Researcher: The target is ribosome-binding factor A from Alphaproteobacteria, or possibly one domain of it: MPVLKLYKDKNIDCKIDLVLIEDYLIKIMNAELNAKFENCQIIWITTEIFKSEYKIYGELLLRKNENRTNLIKNNFLNKIGKKLSKSFSTNIRLRSFSIKDELINAAQIKLGEDDDR

The starting antibody Fv, numbered sequentially along each chain, is: VH: EVQLQESGPSLVKPSQTLSLTCSVTGDDFDWVQWSWIRKFPGNKLEYMGYILEDDYKYYHPSLKSRISITRDTSKNQYYLQLNSVTTEDTATYYCARMGGYYWGQGTSVTVSS VL: DIVLTQSPATLSVTPGDSVSLSCRASQSIQNRLHWYQQKSHESPRLLIKYVSKSASGIPSRFSGSGSGTDFTLSINSVETEDFGMYFCQQGLPQPDTFGGGTKLEIK

Predicted starting complex, target first:
């Protein structure tokens, strides 16, 4: 963590290459949230967002960190929210969730290098 | 279409400050980094640093004590200052955008007495 | 700093040959590896981003593969305009670093 999930309505388009947005977000997560680059993940989910003016909804999952104040998190959400809203020409809602380490379990499973399918 | 053009002196004396300007035309995206990269004799490339917005700059640690990257949005220009140059700073200097999607033509700078 | 080691330093080929260029990272960089071409007296040009995604306008004969520490740029049926320098680059973690380059030259 951090993991930023971005739910986007299927009818909303952006002319900017999404990879550029991801790279920028990872660098800002490092700078403003003190996140390590290798721990940052951006996930795009194209779906139907029915009867909402917020055609992008985002969830930022964080490890609980006492040095990461609510002011820091709110400033980060507002900054990236304004940029996303402009790029996709839509209203956006973002939330962050800070999760205590003892509530997090993880596994990482890698296929062999010859199994790229 | 984004175009980048470097300008500045081609010859600088040791201990002086190298100052370069990158002039940008075309679309101005908020999601890109504006970078300075140099190529030494012998084809070695070094990523010197970048600016994302006025709020965040990153400098290569070996240059951090003498590099400055700034931006003037009203002129659509970005600047490199490299203080206390030595002959080892002789290189072709490029400005680049979007992590290397766009490059300027490069400007050759020689540091010599 | 992440060290990117490119091999071979020089490839001498005849147009029409297929070639592979290697880039090895000193530690895992996941999929954050990019490939650039630089011809004589030109600026670098992005070929492949994130291991295998072609940049806009790049011919399909260029492709990339790999993950973690081992990466490959493949050129199927080299054309005369393909001769020049090829660099790999990573941008996360910082600082950004480049490989030493591979020169593709006519045999």
């Amino acid at each position: 963590m951090p993991v930023l999930k971005l739910y986007k309505d299927k009818n909303i388009d952006c002319k900017i290459d999404l990879v550029l947005i991801e790279d920028y977000l990872i660098k800002i997560m490092n700078a403003e949230l003190n996140a390590k680059f290798e721990n940052c993940q951006i996930i795009w989910i194209t779906t139907e967002i029915f009867k909402s003016e917020y055609k992008i909804y985002g969830e930022l999952l964080l490890r609980k960190n006492e040095n990461r104040t609510n002011l820091i998190k709110n400033n980060f959400l507002n900054k990236i929210g304004k940029k996303l809203s402009k790029s996709f020409s839509t209203n956006i809602r973002l939330r962050s969730f800070s999760i205590k380490d003892e509530l997090i379990n993880a596994a990482q499973i890698k296929l062999g290098e010859d199994d790229d399918r | 279409e984004v175009q980048l053009q470097e300008s500045g002196p081609s010859l600088v004396k040791p201990s002086q400050t190298l100052s370069l300007t990158c002039s940008v035309t075309g679309d101005d995206f908020d999601w890109v980094q504006w970078s300075w990269i140099r190529k030494f004799p012998g084809n070695k490339l070094e990523y010197m640093g970048y600016i994302l917005e006025d709020d965040y700059k990153y400098y290569h640690p070996s240059l951090k004590s003498r590099i400055s990257i700034t931006r003037d949005t009203s002129k659509n220009q970005y600047y490199l200052q490299l203080n206390s140059v030595t002959t080892e700073d002789t290189a072709t200097y490029y400005c680049a955008r979007m992590g290397g999607y766009y490059w300027g033509q490069g400007t050759s700078v020689t540091v010599s007495s | 700093d992440i060290v990117l080691t490119q091999s071979p330093a020089t490839l001498s080929v005849t147009p029409g040959d297929s070639v592979s260029l290697s880039c090895r990272a000193s530690q895992s960089i996941q999929n954050r590896l990019h490939w650039y071409q630089q011809k004589s007296h030109e600026s670098p040009r992005l070929l492949i981003k994130y291991v295998s995604k072609s940049a806009s306008g790049i011919p399909s004969r260029f492709s990339g593969s790999g993950s973690g520490t081992d990466f490959t740029l493949s050129i199927n049926s080299v054309e005369t305009e393909d001769f020049g320098m090829y660099f790999c680059q990573q941008g996360l973690p910082q600082p950004d670093t480049f490989g030493g380059g591979t020169k593709l030259e006519i045999k």

Modeller: Every structure and binding outcome here is a computer prediction, not a measurement.

Researcher: VH Q33 in CDR-H1 lies against target K27 and hydrogen-bonds to it. What does Q33I do?

Modeller: It is computed to be favorable and becomes the incumbent. The isoleucine gives up the hydrogen bond but touches target D23, Y24 and K27, while a few VL contacts shift. A branched hydrocarbon probably suits the aromatic ring and side-chain carbons on this stretch of helix better than an amide does.

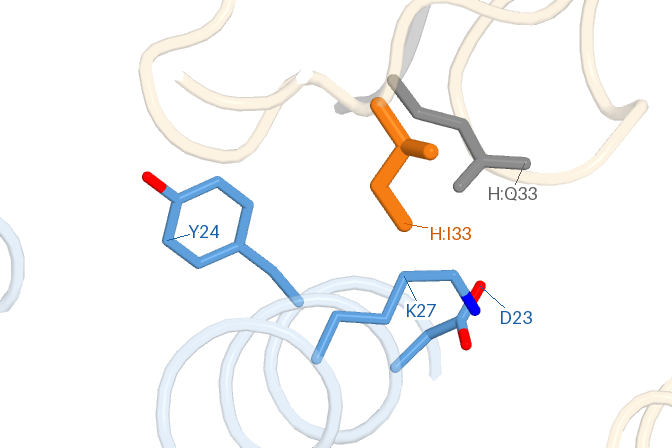
VH Q33I beside target D23, Y24 and K27, with the old side chain gray, the new one orange and target residues blue. Dashes in these pictures mark polar contacts in a single prediction; some don't hold up in repeat predictions, and the text doesn't count them.

Researcher: VL Q94 in CDR-L3 rests on target F37. How does Q94E compare?

Modeller: The predicted effect is neutral, so the glutamine stays. The glutamate keeps F37 and forms a salt bridge with target K27. The cost of stripping water from the charges may cancel what their pairing gains.

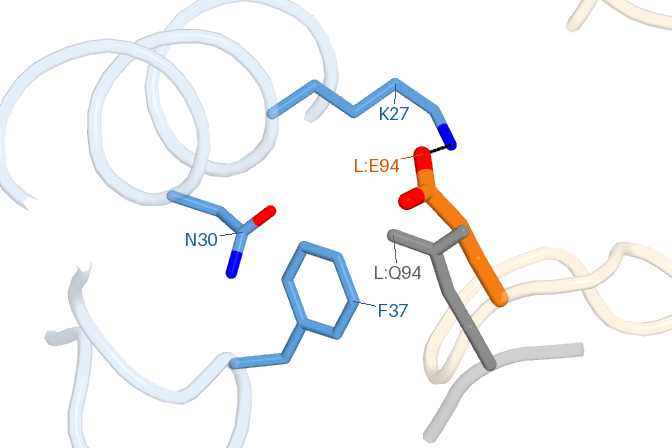
VL Q94E with target K27, N30 and F37.

Researcher: VH Y56 in CDR-H2 touches target A31 and E32, with a hydrogen bond to E32. What about Y56D?

Modeller: This mutant outperforms in silico and is carried forward. The aspartate still touches both residues, but loses the hydrogen bond and puts a negative charge near E32, so its own contacts don't explain the gain. The loop may settle differently, since VH D54 now reaches target K79 and VH E53 gains a backbone hydrogen bond with target Y24.

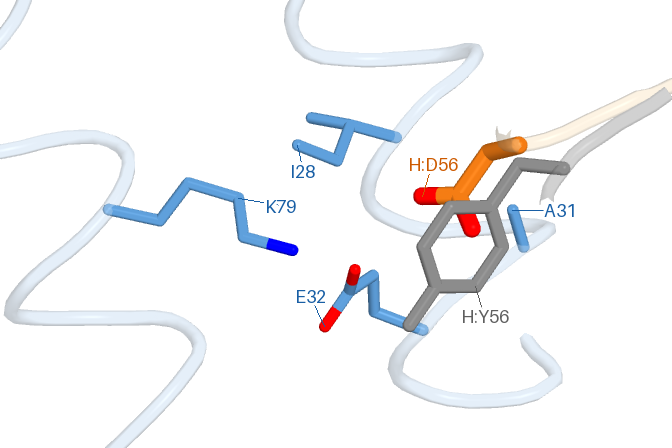
VH Y56D with target I28, A31, E32 and K79.

Researcher: That neighbor, VH D54, forms a salt bridge with target K79 and sits near the negative E32. And D54E?

Modeller: Predicted binding is essentially unchanged, and the incumbent stands. The longer side chain touches target Y24, I28 and K79, hydrogen-bonds to Y24 and pairs with K83. It may simply be trading one lysine partner for another.

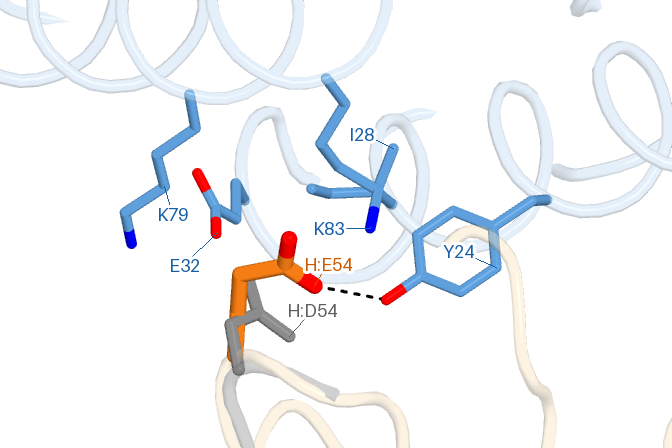
VH D54E with target Y24, I28, E32, K79 and K83.

Researcher: Take VH V32I+Y50G+D56S. VH V32 grazes target Y24, VH Y50 leans on target K27, and VH D56 meets target A31 and E32.

Modeller: The combination is predicted to destabilize the complex severely and is dropped. VH I32 still only grazes Y24, G50 makes no lasting contact, and S56 merely brushes its partners. VH I33 also loses target D23. Removing the tyrosine ring from against K27 is a plausible cause, but the replacements can't be separated.

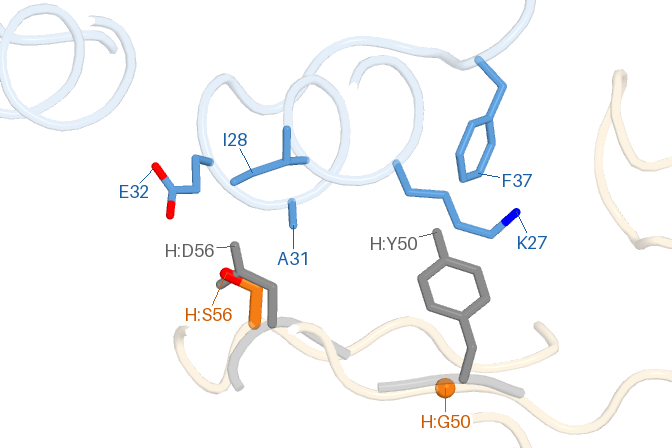
VH D56S and Y50G with target K27, I28, A31, E32 and F37.

Researcher: VH Y58 in CDR-H2 sits against target F37. How does Y58I fare?

Modeller: It underperforms in silico, so the tyrosine remains. The isoleucine loses F37 and only skims target N30. VL Y50 regains a hydrogen bond to target D23, without making up the difference. Position 58 seems to need the reach or flat face of a ring.

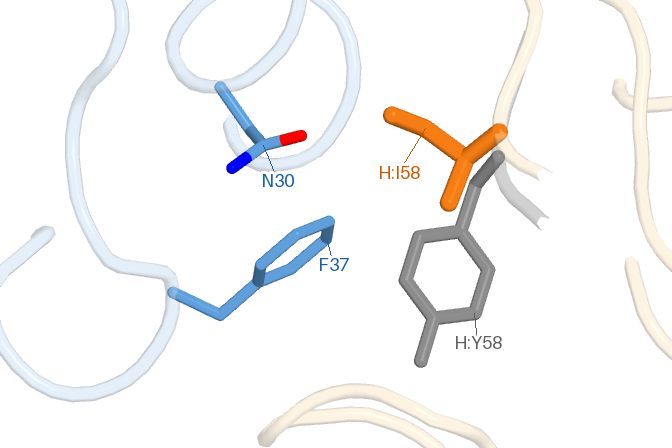
VH Y58I with target N30 and F37.

Researcher: Consider VH E53P with VL L92N+P93S. VH E53 has a backbone hydrogen bond with target Y24 and a salt bridge to K83. VL L92 touches target E38, which VL P93 just brushes.

Modeller: The predicted effect is strongly negative, and none is kept. VH P53 touches Y24 but makes neither polar bond, while VL N92 and S93 have only glancing contacts. Adding a proline to one loop and removing one from another could reshape both, and a hydrophobic leucine goes too. No single replacement can be blamed.

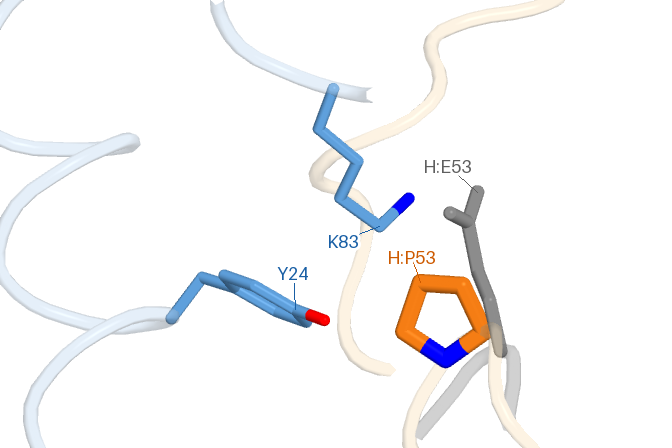
VH E53P with target Y24 and K83.

Researcher: What about VH F29H+M98D with VL I29V? In the incumbent, neither chain's residue 29 holds a contact with the target, and VH M98 in CDR-H3 touches target L20.

Modeller: Together they are predicted to stabilize the complex, giving a new incumbent. VH H29 meets target I16, VH D98 has little contact with L20, and VL V29 remains off the interface. VH D30 gains a backbone hydrogen bond with target K83, and VH D54 a hydrogen bond to target Y24. The heavy-chain loops may be better seated, though the credit belongs to the set.

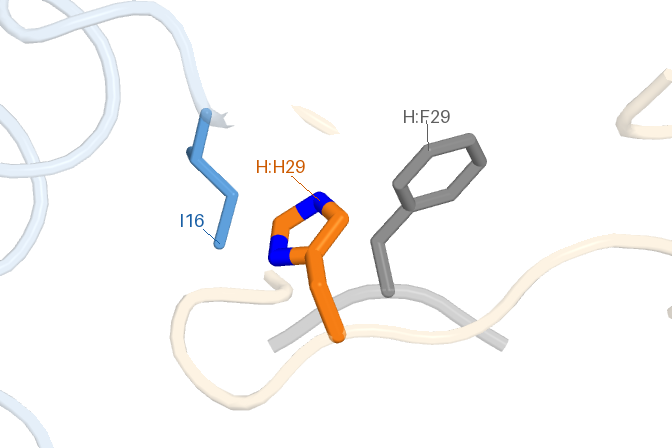
VH F29H with target I16.

Researcher: Now VH I33M+D56K with VL P93T. VH I33 spans target D23, Y24 and K27, VH D56 touches target A31 and E32, and VL P93 grazes target E38.

Modeller: That mutant is computed to be unfavorable and is set aside. VH M33 keeps only K27, VH K56 keeps only A31, and VL T93 loses touch. The lysine forms no salt bridge with E32, despite their opposite charges. Target L20 gains contacts, but Y24 loses its hydrogen bonds with VH E53 and D54. A looser fit around Y24 may be the cost, whichever replacement causes it.

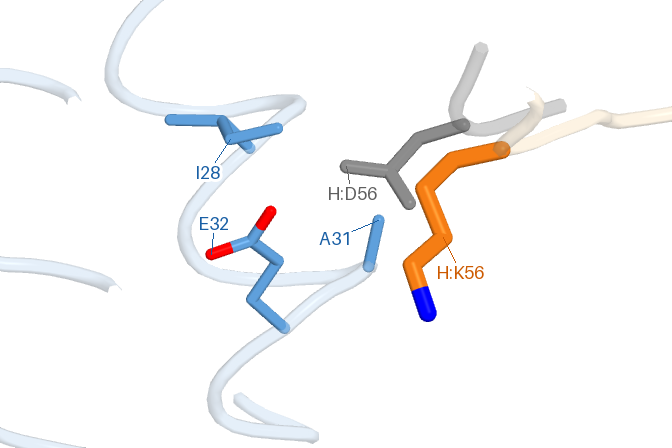
VH D56K with target I28, A31 and E32.

Researcher: In this incumbent, VH D54 hydrogen-bonds to target Y24 and still lies near E32. What does D54E do here?

Modeller: It comes out level in silico, so the aspartate stays. The glutamate keeps the Y24 bond, touches target I28 and K79, and bridges to K83. These extra contacts bring no computed benefit, perhaps because a longer side chain gives up more freedom on binding.

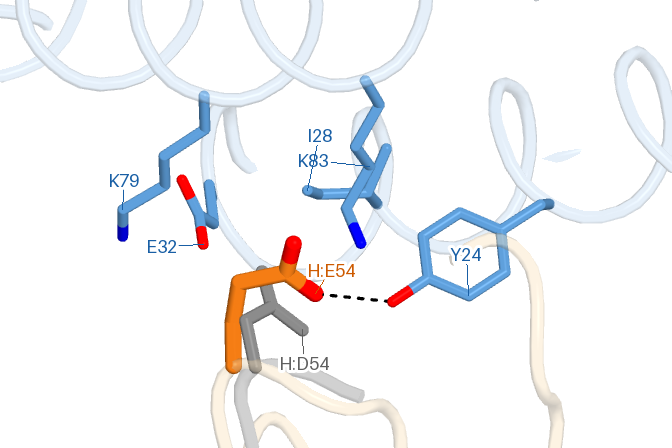
VH D54E with target Y24, I28, E32, K79 and K83.

Researcher: VL K53 in CDR-L2 makes a salt bridge with target D17. What happens with K53Q?

Modeller: The prediction hardly moves, and the lysine is retained. The glutamine loses the bridge and only brushes target V19. That charge pair with a target loop probably contributes little.

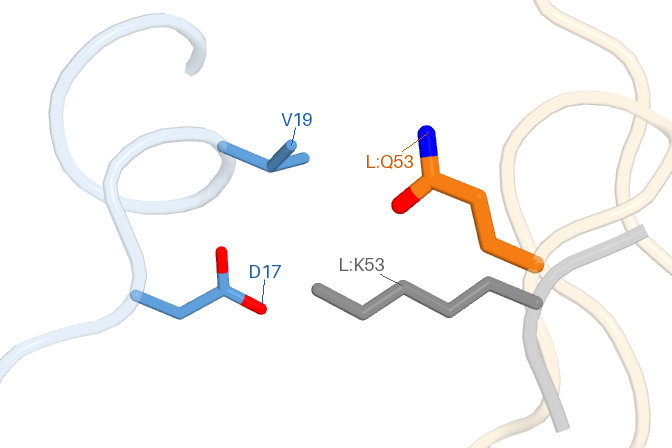
VL K53Q with target D17 and V19.

Researcher: VH D56 still touches target A31 and E32, with its charge close to that of E32. And D56H?

Modeller: The replacement is computed to be neutral and isn't adopted. Histidine keeps both contacts, removes the like-charge pairing and hydrogen-bonds to E32. Tyrosine makes that bond too yet fares worse than aspartate, so the bond seems not to decide matters. A more compact side chain may count for more.

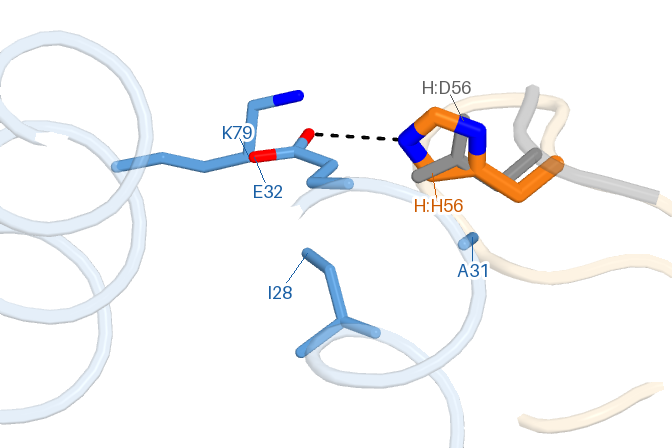
VH D56H with target I28, A31, E32 and K79.

Researcher: VL Y50 in CDR-L2 rests against target V19. How about Y50F?

Modeller: Predicted stability is about the same, leaving the incumbent in place. Phenylalanine keeps the V19 contact, which suggests that the hydroxyl is dispensable.

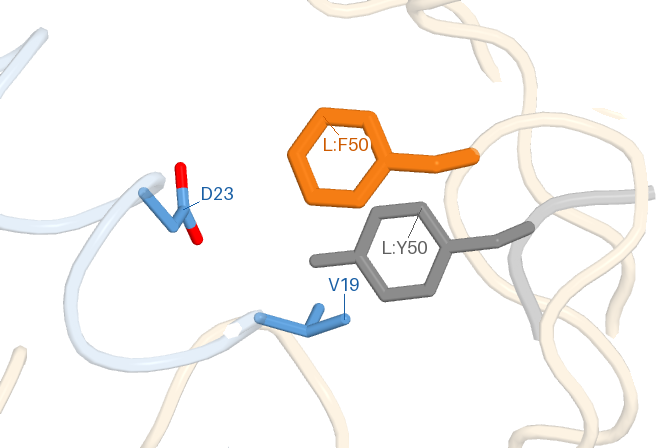
VL Y50F with target V19 and D23.

Researcher: VH W31 in CDR-H1 touches target I16, I21, Y24, L25, K83 and L84, and hydrogen-bonds to S87. What does W31Q do?

Modeller: It underperforms by a wide margin in silico, so tryptophan stays. The glutamine holds no lasting contact, and the hydrogen bonds from VH D30, E53 and D54 to target K83 and Y24 disappear. The large indole appears to fill a mostly hydrophobic pocket and anchor the surrounding loops, which a smaller polar side chain cannot do.

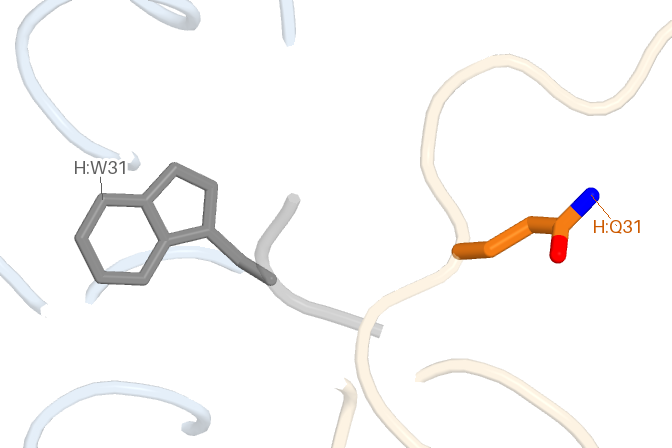
VH W31Q, with the old binder laid onto the new pose and no target residue close enough to be drawn.

Researcher: VH E53 now touches target Y24 and shares a backbone hydrogen bond with it. What about E53L?

Modeller: The predicted effect is negligible, and the glutamate is kept. Leucine preserves the backbone bond, so the charge seems unnecessary. This fits the loss of that bond in the proline-containing mutant, without proving that proline causes its decline.

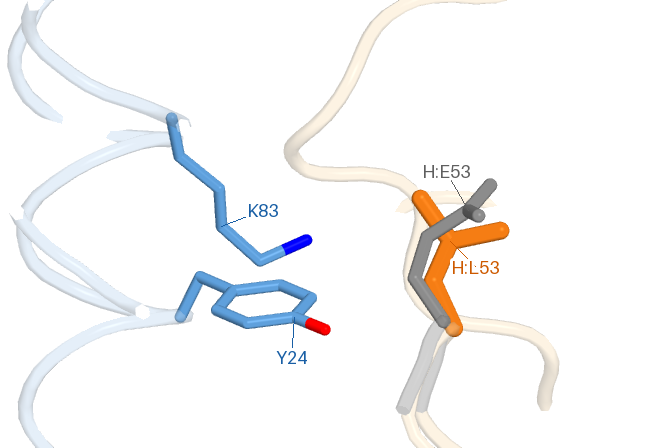
VH E53L with target Y24 and K83.

Researcher: Which design comes out best overall?

Modeller: The one carrying VH F29H+Q33I+Y56D+M98D and VL I29V. It far outperforms the start in silico, and its interface is modelled with confidence. Its sequence is: VH: EVQLQESGPSLVKPSQTLSLTCSVTGDDHDWVIWSWIRKFPGNKLEYMGYILEDDDKYYHPSLKSRISITRDTSKNQYYLQLNSVTTEDTATYYCARDGGYYWGQGTSVTVSS VL: DIVLTQSPATLSVTPGDSVSLSCRASQSVQNRLHWYQQKSHESPRLLIKYVSKSASGIPSRFSGSGSGTDFTLSINSVETEDFGMYFCQQGLPQPDTFGGGTKLEIK

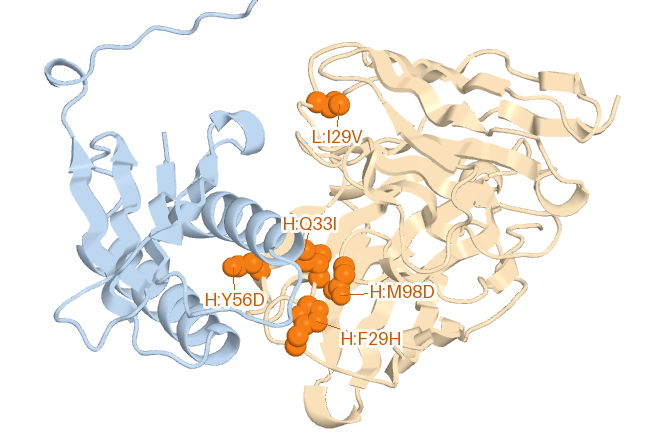
The whole final complex, with the target pale blue, the binder pale orange and side chains that differ from the start as orange spheres.

Researcher: What does this target want from a binder?

Modeller: The predictions favor a large aromatic anchor, tryptophan at VH 31, in the pocket around target I21, Y24, L25 and L84. They favor isoleucine at VH 33 against target D23, Y24 and K27, and tyrosine at VH 58 against target F37. Tyrosine at VH 50 also looks worth keeping, though that evidence comes from a combined mutant. At VH 56, aspartate and histidine do about equally well, with aspartate ahead of tyrosine. The VH 29, VH 98 and VL 29 replacements are supported only as a group.

Salt bridges appear secondary, since adding one at VH 54 or VL 94, or removing one at VL 53, leaves predicted binding much the same. The predictions argue against replacing the rings at VH 31 and 58 with smaller side chains and, more tentatively, against glycine at VH 50 or moving prolines into or out of CDR-H2 and CDR-L3.